Researcher: The surface our antibody Fv covers is a stretch of beta sheet, with a helix and the C-terminal tail alongside. It belongs to a HigB family toxin from an Enterobacterales type II toxin-antitoxin system.

The target sequence is: MAMRLLGRDKLEELKRYEPSSKNWIDAWSTELSLSNWKSKEEVKKHFPKVENIGDQIFLFKVDCCASYVETIIDFNRLLVFVTSVKGNDSGY

The starting design is: VH: QVQLVQSGAEVKKPGSSVKVSCKASGYSLTNDYIHWVRQAPGQGLEWIGVIHFEYGIAAYNQKFKGRATITADKSTSTAYMELSSLRSEDTAVYYCARGEDRPFGPNLGFDVWGQGTLVTVSS VL: QIQLTQSPSSLSASVGDRVTITCSASSSVKNIYWYQQKPGKAPKAWIYKTSNLFSGVPSRFSGSGSGTDYTLTISSLQPEDFATYYCQQRMSIIATFGGGTKVEIK

Here is the predicted structure of the unmutated complex.
Amino acid sequence: MAMRLLGRDKLEELKRYEPSSKNWIDAWSTELSLSNWKSKEEVKKHFPKVENIGDQIFLFKVDCCASYVETIIDFNRLLVFVTSVKGNDSGY
Amino acid sequence: QVQLVQSGAEVKKPGSSVKVSCKASGYSLTNDYIHWVRQAPGQGLEWIGVIHFEYGIAAYNQKFKGRATITADKSTSTAYMELSSLRSEDTAVYYCARGEDRPFGPNLGFDVWGQGTLVTVSS
Amino acid sequence: QIQLTQSPSSLSASVGDRVTITCSASSSVKNIYWYQQKPGKAPKAWIYKTSNLFSGVPSRFSGSGSGTDYTLTISSLQPEDFATYYCQQRMSIIATFGGGTKVEIK
Repeated sequence: MAMRLLGRDKLEELKRYEPSSKNWIDAWSTELSLSNWKSKEEVKKHFPKVENIGDQIFLFKVDCCASYVETIIDFNRLLVFVTSVKGNDSGY
Repeated sequence: QVQLVQSGAEVKKPGSSVKVSCKASGYSLTNDYIHWVRQAPGQGLEWIGVIHFEYGIAAYNQKFKGRATITADKSTSTAYMELSSLRSEDTAVYYCARGEDRPFGPNLGFDVWGQGTLVTVSS
Repeated sequence: QIQLTQSPSSLSASVGDRVTITCSASSSVKNIYWYQQKPGKAPKAWIYKTSNLFSGVPSRFSGSGSGTDYTLTISSLQPEDFATYYCQQRMSIIATFGGGTKVEIK
């Protein structure tokens, strides 16, 4: 069973705001759909540059730009939930 | 307008658990986060954790890892925070607060707060 | 994680005084949020995204800052401004609060 990605509407908003992010977002989403991470160590192995906060929060850098995709990952349910997208001027 | 109404005060013994409820009225929480914050007597605000109401996915302050459990019941528009293995240091007012879930929209912070639930832990 | 240091921890001032509260972050943040809390009450959202006042907040309040250094200013202190003020950062879904500044009227 592979990871299920939730909160895709936020990714679509990032694509509209920053069109150069589309290729990274599509590739990243595909990578998740082929993965079945059981721990944060497996996430870090797959994405060695991912920022990790505590046990559950992962910030994935969007290659094209200064944006990050913030997620909560639930390893028991194999869920990746996009909580927000962050950038130099678009974050919190 | 939107209100978050919390369950009443509780007195607990050390080693027991408490479960505080937070019910939304006049509004659906479908796209909202519910945060939990506590405040010990005479002290500041301390963040406990958050849940996305619709998907039930929670994240926690590492300080409370293993002791705090945050859940949501969509059918009753109610979020819950349970704290186990209570100690006297857990005596505090526990608040729930709404956070928004909108990319690129106004980020308003914790714009709606519950009234607070006093939990007293004593022997 | 990011620590927020508020100063002063408490102050007393006269009605009409200009009051400034500072919030310093251990590393750069994008914005600071401010909350007002009166004794026995829940905090109220006061200022969002550094400088934007919530509806109903008097115009004598203002917020400013960038990077690591942020302020809340009350241009002419009123008796109803007696409260504790907390700053907050939200660089992730995890929120961090400052220790609070208690404002007392002389």

Modeller: Every structure here is modelled, and every verdict on binding is a prediction from that model, not a measurement. Numbering is sequential along each chain. Binder residues are marked heavy or light; the rest are the target's.

Researcher: Heavy Pro103, in CDR-H3, rests against Lys10 and Glu13 on the target helix. Is complex formation favoured or disfavoured by heavy P103L?

Modeller: Favoured, in the prediction, so this becomes the best design so far, on which the next mutant is built. Leucine touches Glu13, Leu14, Tyr17, Val85 and Tyr92, and its backbone hydrogen-bonds to Glu13. Greater hydrophobic reach and a free backbone NH probably both help. Next door, heavy Arg102 gains a salt bridge to Asp9, though it also nears the like-charged Lys10.

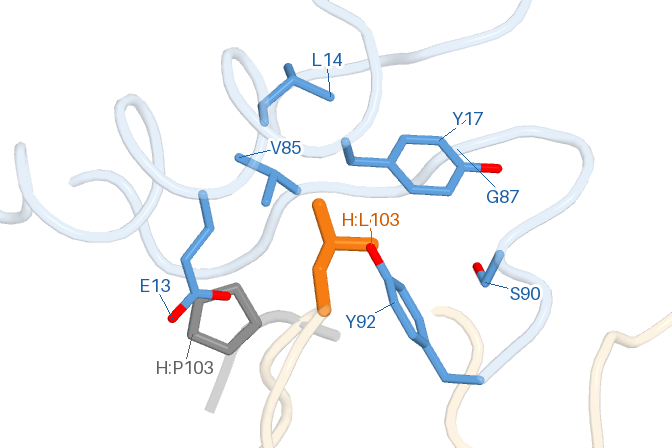
Heavy P103L near Glu13, Leu14, Tyr17 and Val85, with the old side chain gray, the new one orange and target residues blue. Each close-up shows one of several predicted models, with close polar atoms joined by dashes; the discussion ignores those that don't recur across predictions.

Researcher: Heavy Ile57, in CDR-H2, covers Ile72, Leu79 and Phe81. Light Ile93, in CDR-L3, meets target Ile57, Glu70 and Thr83. Explain what heavy I57L with light I93W does to binding.

Modeller: It greatly impairs predicted binding. The leucine loses Leu79, the tryptophan reaches Ile72, and the binder shifts on the target. The indole may be too bulky here, but the pair does not separate the two mutations.

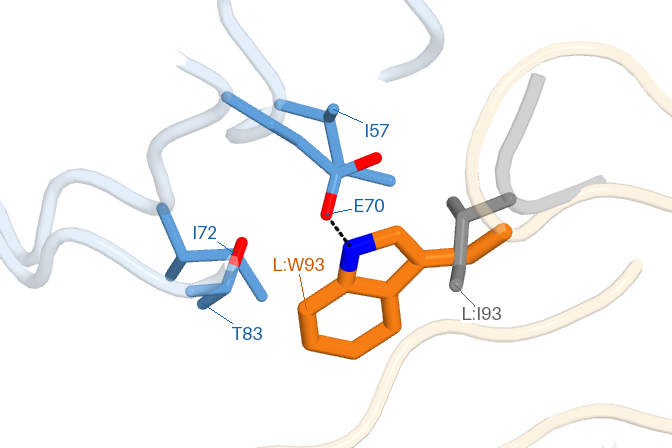
Light I93W by target Ile57, Glu70, Ile72 and Thr83, with the old binder laid onto the new pose.

Researcher: Heavy Phe104 lies against Glu13, Arg16, Tyr17 and Tyr92. Does heavy F104M, with light I93V at that same sheet contact, make the Fv bind better?

Modeller: No, it is predicted to bind worse. Valine keeps the isoleucine's contacts, while methionine holds Glu13 and Tyr17 but loses Arg16 and Tyr92. The missing ring is a possible cause.

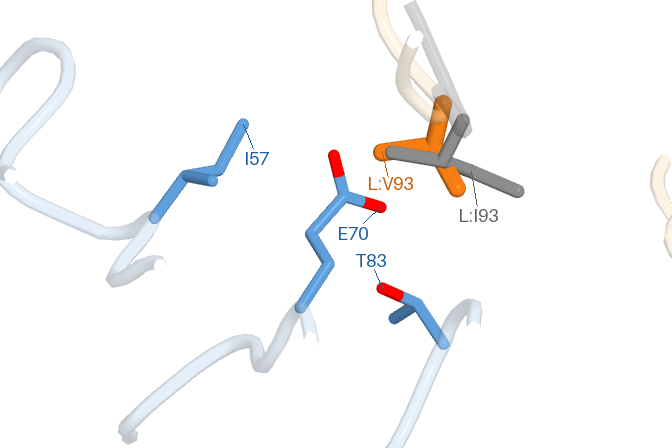
Light I93V beside target Ile57, Glu70 and Thr83.

Researcher: Heavy His52 touches Phe81, and light Lys49, in CDR-L2, hydrogen-bonds to the Tyr92 backbone. Is the complex favoured or disfavoured by heavy H52Y with light K49M?

Modeller: Disfavoured, by the model. Tyrosine still meets Phe81. Methionine touches Gly91 but cannot donate lysine's hydrogen bond, and the Asp9 salt bridge goes too. Either mutation could be responsible.

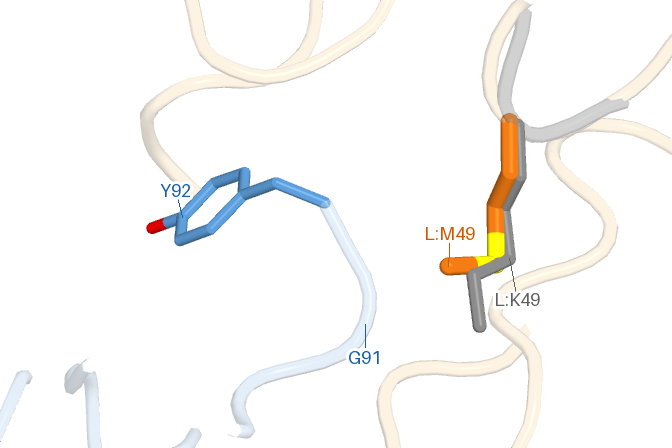
Light K49M near Gly91 and Tyr92, with the old binder laid onto the new pose.

Researcher: Light Ile93 also hydrogen-bonds to Glu70 through its backbone. Explain what light I93V does alone.

Modeller: It leaves predicted binding about unchanged and is not kept. Valine retains that bond and the contact with target Ile57, so a smaller branched side chain seems sufficient. That points to heavy F104M as the cost in the earlier pair.

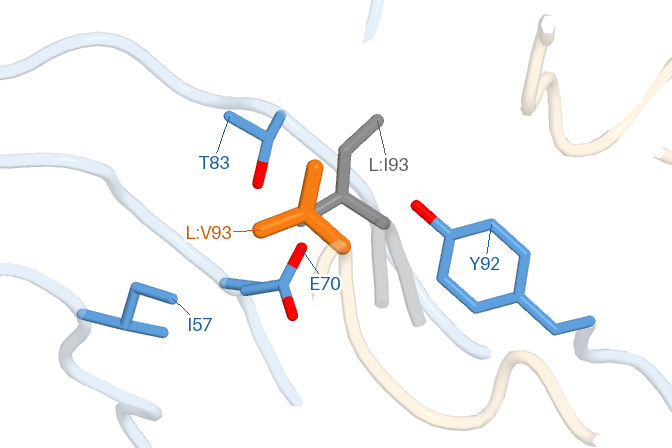
Light I93V with target Ile57, Glu70, Thr83 and Tyr92.

Researcher: Back to heavy Phe104, which touches both helix and tail. Does heavy F104Y improve binding?

Modeller: No, computed binding is worse. Tyrosine keeps only Tyr17, and heavy Arg102 loses Asp9 and Glu13. The added hydroxyl may stop the ring from seating as before.

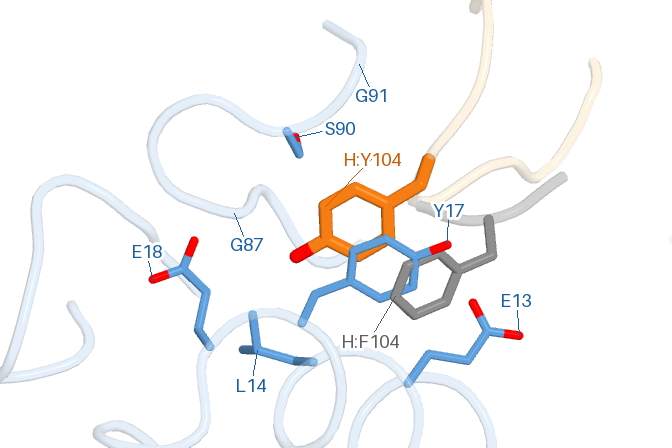
Heavy F104Y among Glu13, Leu14, Tyr17 and Glu18.

Researcher: Heavy Asp101 hydrogen-bonds to Ser84 and forms a salt bridge with Lys86, while light Ile94 touches target Ile57. Do heavy D101R and light I94M favour or disfavour the complex?

Modeller: They strongly disfavour it in the prediction. Methionine adds Ile53, but arginine finds no lasting partner. Reversing a charge beside a target lysine is the likelier problem, though it is not isolated.

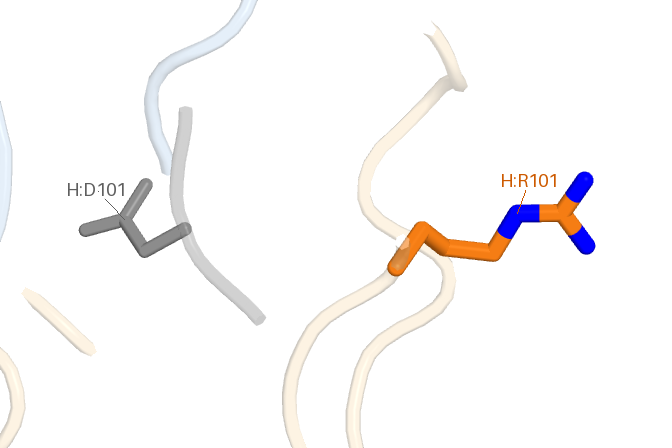
Heavy D101R, with the old binder laid onto the new pose and no target residue near enough to draw.

Researcher: Light Ile93 touches both the hydrophobic target Ile57 and the acidic Glu70. Explain what light I93K does.

Modeller: It severely impairs modelled binding. Lysine forms a salt bridge with Glu70 but gives up target Ile57 and the backbone hydrogen bond. The charge pair apparently cannot repay those losses and the cost of stripping water from lysine.

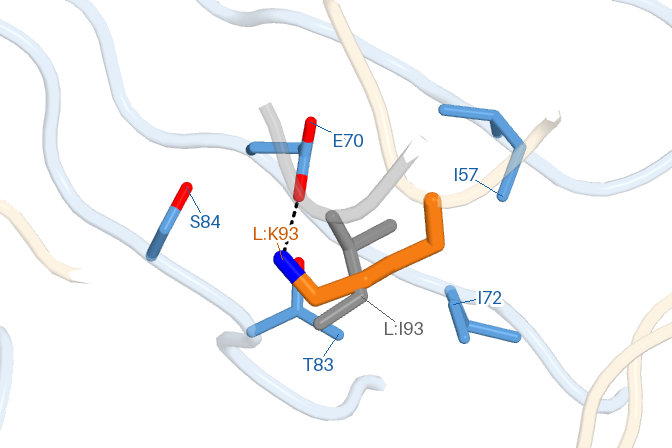
Light I93K beside target Ile57, Glu70, Ile72 and Thr83.

Researcher: Light Ser92 only grazes Glu70 and Lys86. Does light S92E make binding better?

Modeller: No, it is expected to bind worse. Glutamate hardly engages either residue, and heavy Arg102 loses its salt bridge. Repulsion from Glu70 is plausible, but the contacts do not establish it.

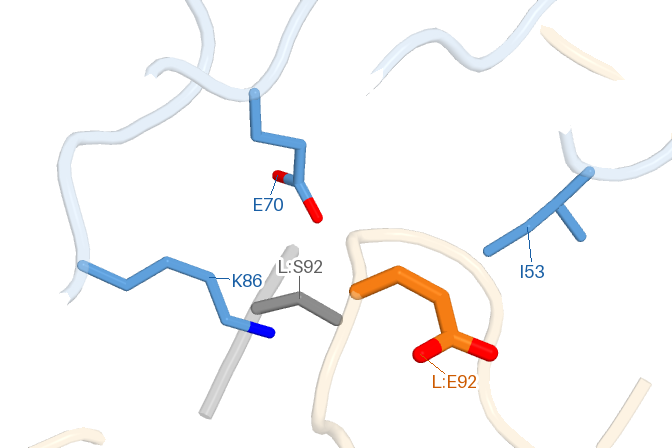
Light S92E near Ile53, Glu70 and Lys86.

Researcher: Lys86 pairs with heavy Asp101 and also hydrogen-bonds to the backbone of light Arg90. Is complex formation favoured or disfavoured by heavy D101Y with light R90E?

Modeller: Disfavoured, as computed. Tyrosine merely brushes Lys10 and Thr83, and glutamate makes no stable contact. Losing those links to Lys86 probably matters, although neither mutation can be blamed alone.

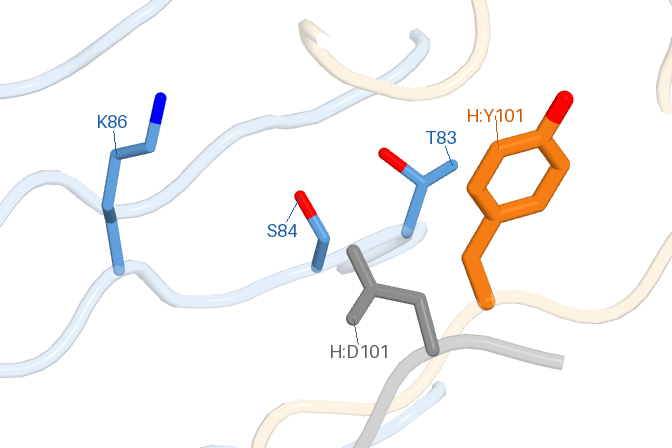
Heavy D101Y by Thr83, Ser84 and Lys86.

Researcher: Explain what heavy F104I does, replacing the ring that meets Glu13, Arg16, Tyr17 and Tyr92.

Modeller: It impairs predicted binding. Isoleucine reaches only Tyr17. Taken with methionine and tyrosine, this suggests the site prefers a flat, wholly nonpolar ring.

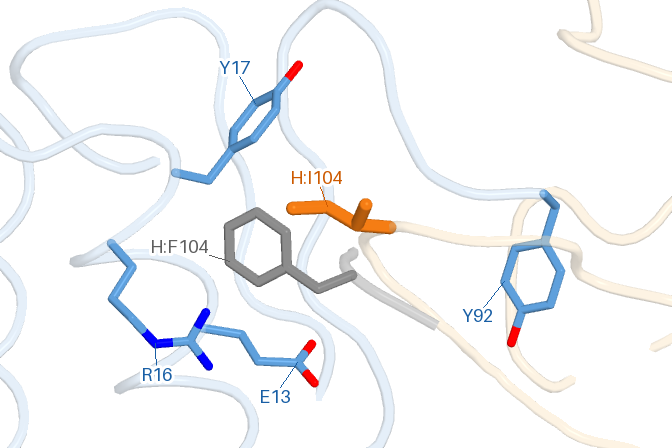
Heavy F104I with Glu13, Arg16, Tyr17 and Tyr92.

Researcher: Does light S92F, replacing the serine that skims Glu70 and Lys86, improve binding?

Modeller: No, modelled binding stays about the same, so serine remains. Phenylalanine reaches Ile53 and Leu59, while heavy Arg102 slips off Glu13. There seems to be room for bulk but little reward.

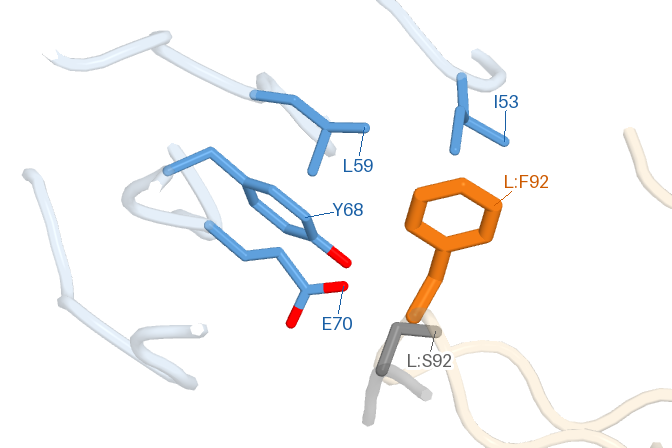
Light S92F near Ile53, Leu59, Tyr68 and Glu70.

Researcher: Heavy Ile57 still covers Ile72, Leu79 and Phe81, and light Ser92 remains loosely placed. Is the complex favoured or disfavoured by heavy I57V with light S92T?

Modeller: Favoured, in the prediction, and both join heavy P103L in the best design so far. Valine keeps Ile72 and Phe81, and threonine just brushes Ile53 and Glu70. The heavy Gly56 backbone bonds to Arg77 and light Ile93 reaches Ile72, though heavy Tyr33 loses its hydrogen bond to Thr83. The loops may settle better on the sheet, through either mutation or both.

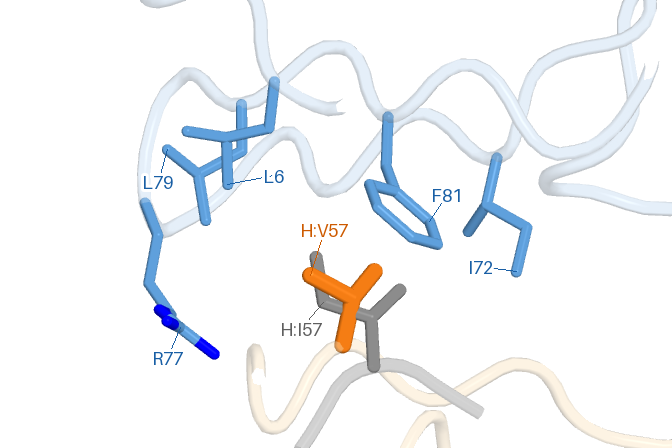
Heavy I57V among Leu6, Ile72, Arg77, Leu79 and Phe81.

Researcher: Light Asn31, in CDR-L1, lies against Tyr92 and hydrogen-bonds to its backbone. Explain what light N31I does alongside light T92I, which replaces that loosely held threonine.

Modeller: They leave expected binding about unchanged and are not kept. Light Ile31 touches Gly91 and Tyr92, and light Ile92 finds Leu59. New nonpolar contact may roughly offset the asparagine's lost bond.

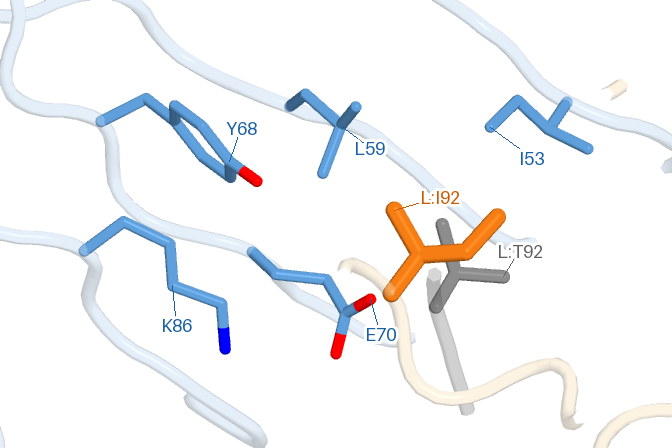
Light T92I near Ile53, Leu59, Tyr68 and Glu70.

Researcher: Heavy Tyr33, in CDR-H1, leans on Phe81. Does heavy Y33S make the Fv bind better?

Modeller: No, this mutant is predicted to bind worse. Serine makes no lasting contact, probably being too short to cover the hydrophobic Phe81.

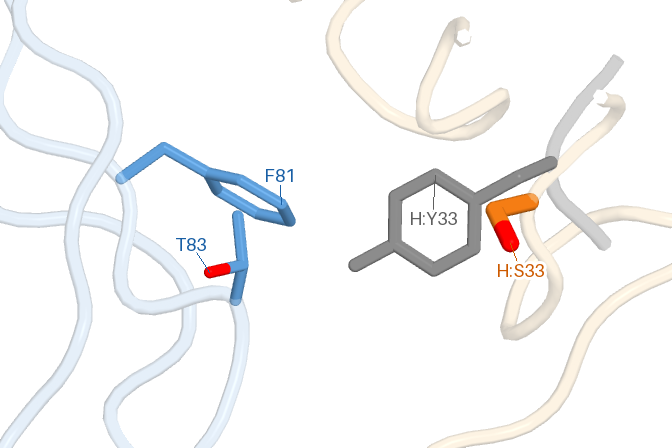
Heavy Y33S beside Phe81 and Thr83.

Researcher: Light Tyr33 touches Tyr92 at the target's tail. Is complex formation favoured or disfavoured by light Y33W?

Modeller: Neither; predicted formation is essentially unaffected, and tyrosine stays. Tryptophan loses the contact, while light Ile94 gains Ile53. This touch on the tail may contribute little.

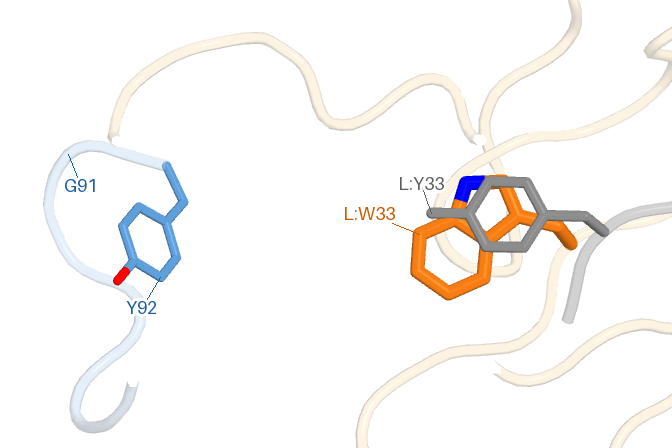
Light Y33W near Gly91 and Tyr92.

Researcher: Light Arg90, in CDR-L3, now only skims Tyr92. Explain what light R90Y does to binding.

Modeller: It enhances predicted binding and is carried into the best design so far. Tyrosine also scarcely meets Tyr92, so its own contacts do not explain the gain. However, heavy Leu103 forms a backbone-to-backbone hydrogen bond with Val85, which heavy Phe104 now touches too. The effect may be indirect, through the seating of CDR-H3.

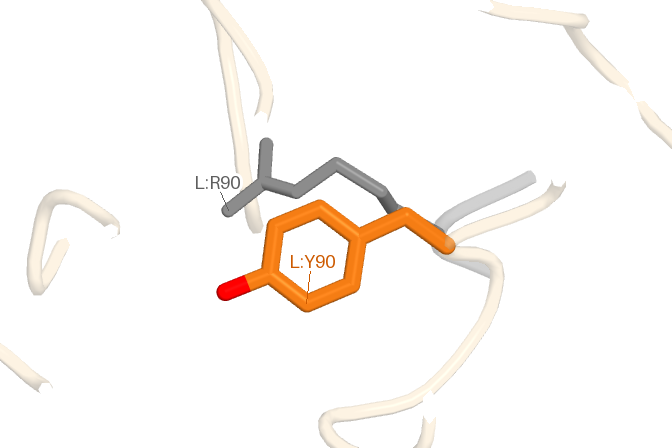
Light R90Y, with no target residue near enough to draw.

Researcher: Heavy Ala58, in CDR-H2, hydrogen-bonds through its backbone to Gln56. Does heavy A58L improve binding?

Modeller: No, computed binding is far worse. Leucine only grazes Gln56 and Ile72. The backbone bond disappears, as does the one from heavy Tyr60 to Gln56, and heavy Ala59 leaves Ile72. The larger side chain probably displaces this whole stretch.

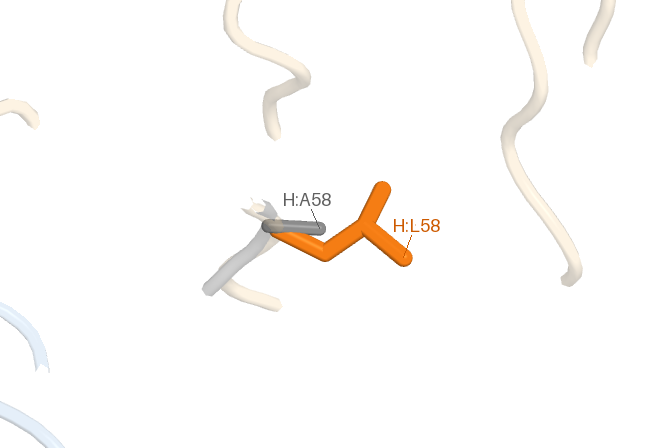
Heavy A58L, with no target residue within drawing range.

Researcher: Which design is best overall?

Modeller: The one with heavy P103L, heavy I57V, light S92T and light R90Y. It is predicted to bind far better than the start, and its interface is modelled with confidence.

Its sequence is: VH: QVQLVQSGAEVKKPGSSVKVSCKASGYSLTNDYIHWVRQAPGQGLEWIGVIHFEYGVAAYNQKFKGRATITADKSTSTAYMELSSLRSEDTAVYYCARGEDRLFGPNLGFDVWGQGTLVTVSS VL: QIQLTQSPSSLSASVGDRVTITCSASSSVKNIYWYQQKPGKAPKAWIYKTSNLFSGVPSRFSGSGSGTDYTLTISSLQPEDFATYYCQQYMTIIATFGGGTKVEIK

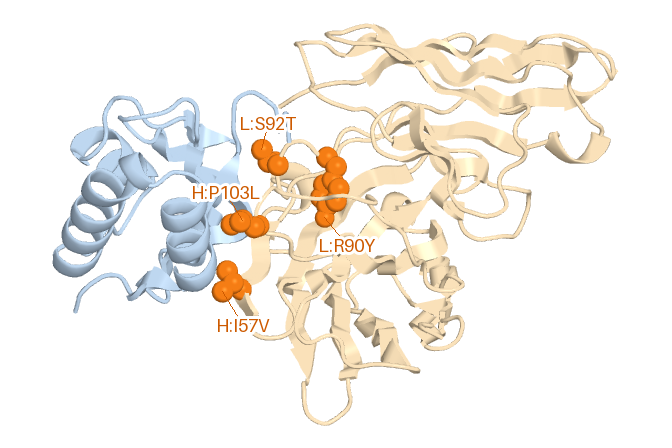
The final complex, target pale blue and binder pale orange, with side chains that differ from the start as orange spheres.

Researcher: What does this target want from a binder?

Modeller: Where the helix meets Val85, the predictions favour leucine at heavy 103 and phenylalanine at heavy 104. They also lean towards aspartate at heavy 101, near Lys10 and Lys86, though that rests on paired mutations.

Over the sheet's hydrophobic patch of target Ile57, Ile72 and Phe81, they favour tyrosine at heavy 33 and compact branched side chains: valine at heavy 57, as paired with threonine at light 92, and isoleucine or valine at light 93. A small residue at heavy 58 appears to preserve the backbone bonds to Gln56. At the margin, light 90 does better with tyrosine than arginine, and light 92 accepts uncharged residues of varied size.

They argue against lysine and possibly tryptophan at light 93, glutamate at light 92, bulk at heavy 58, and giving up the rings at heavy 33 and heavy 104.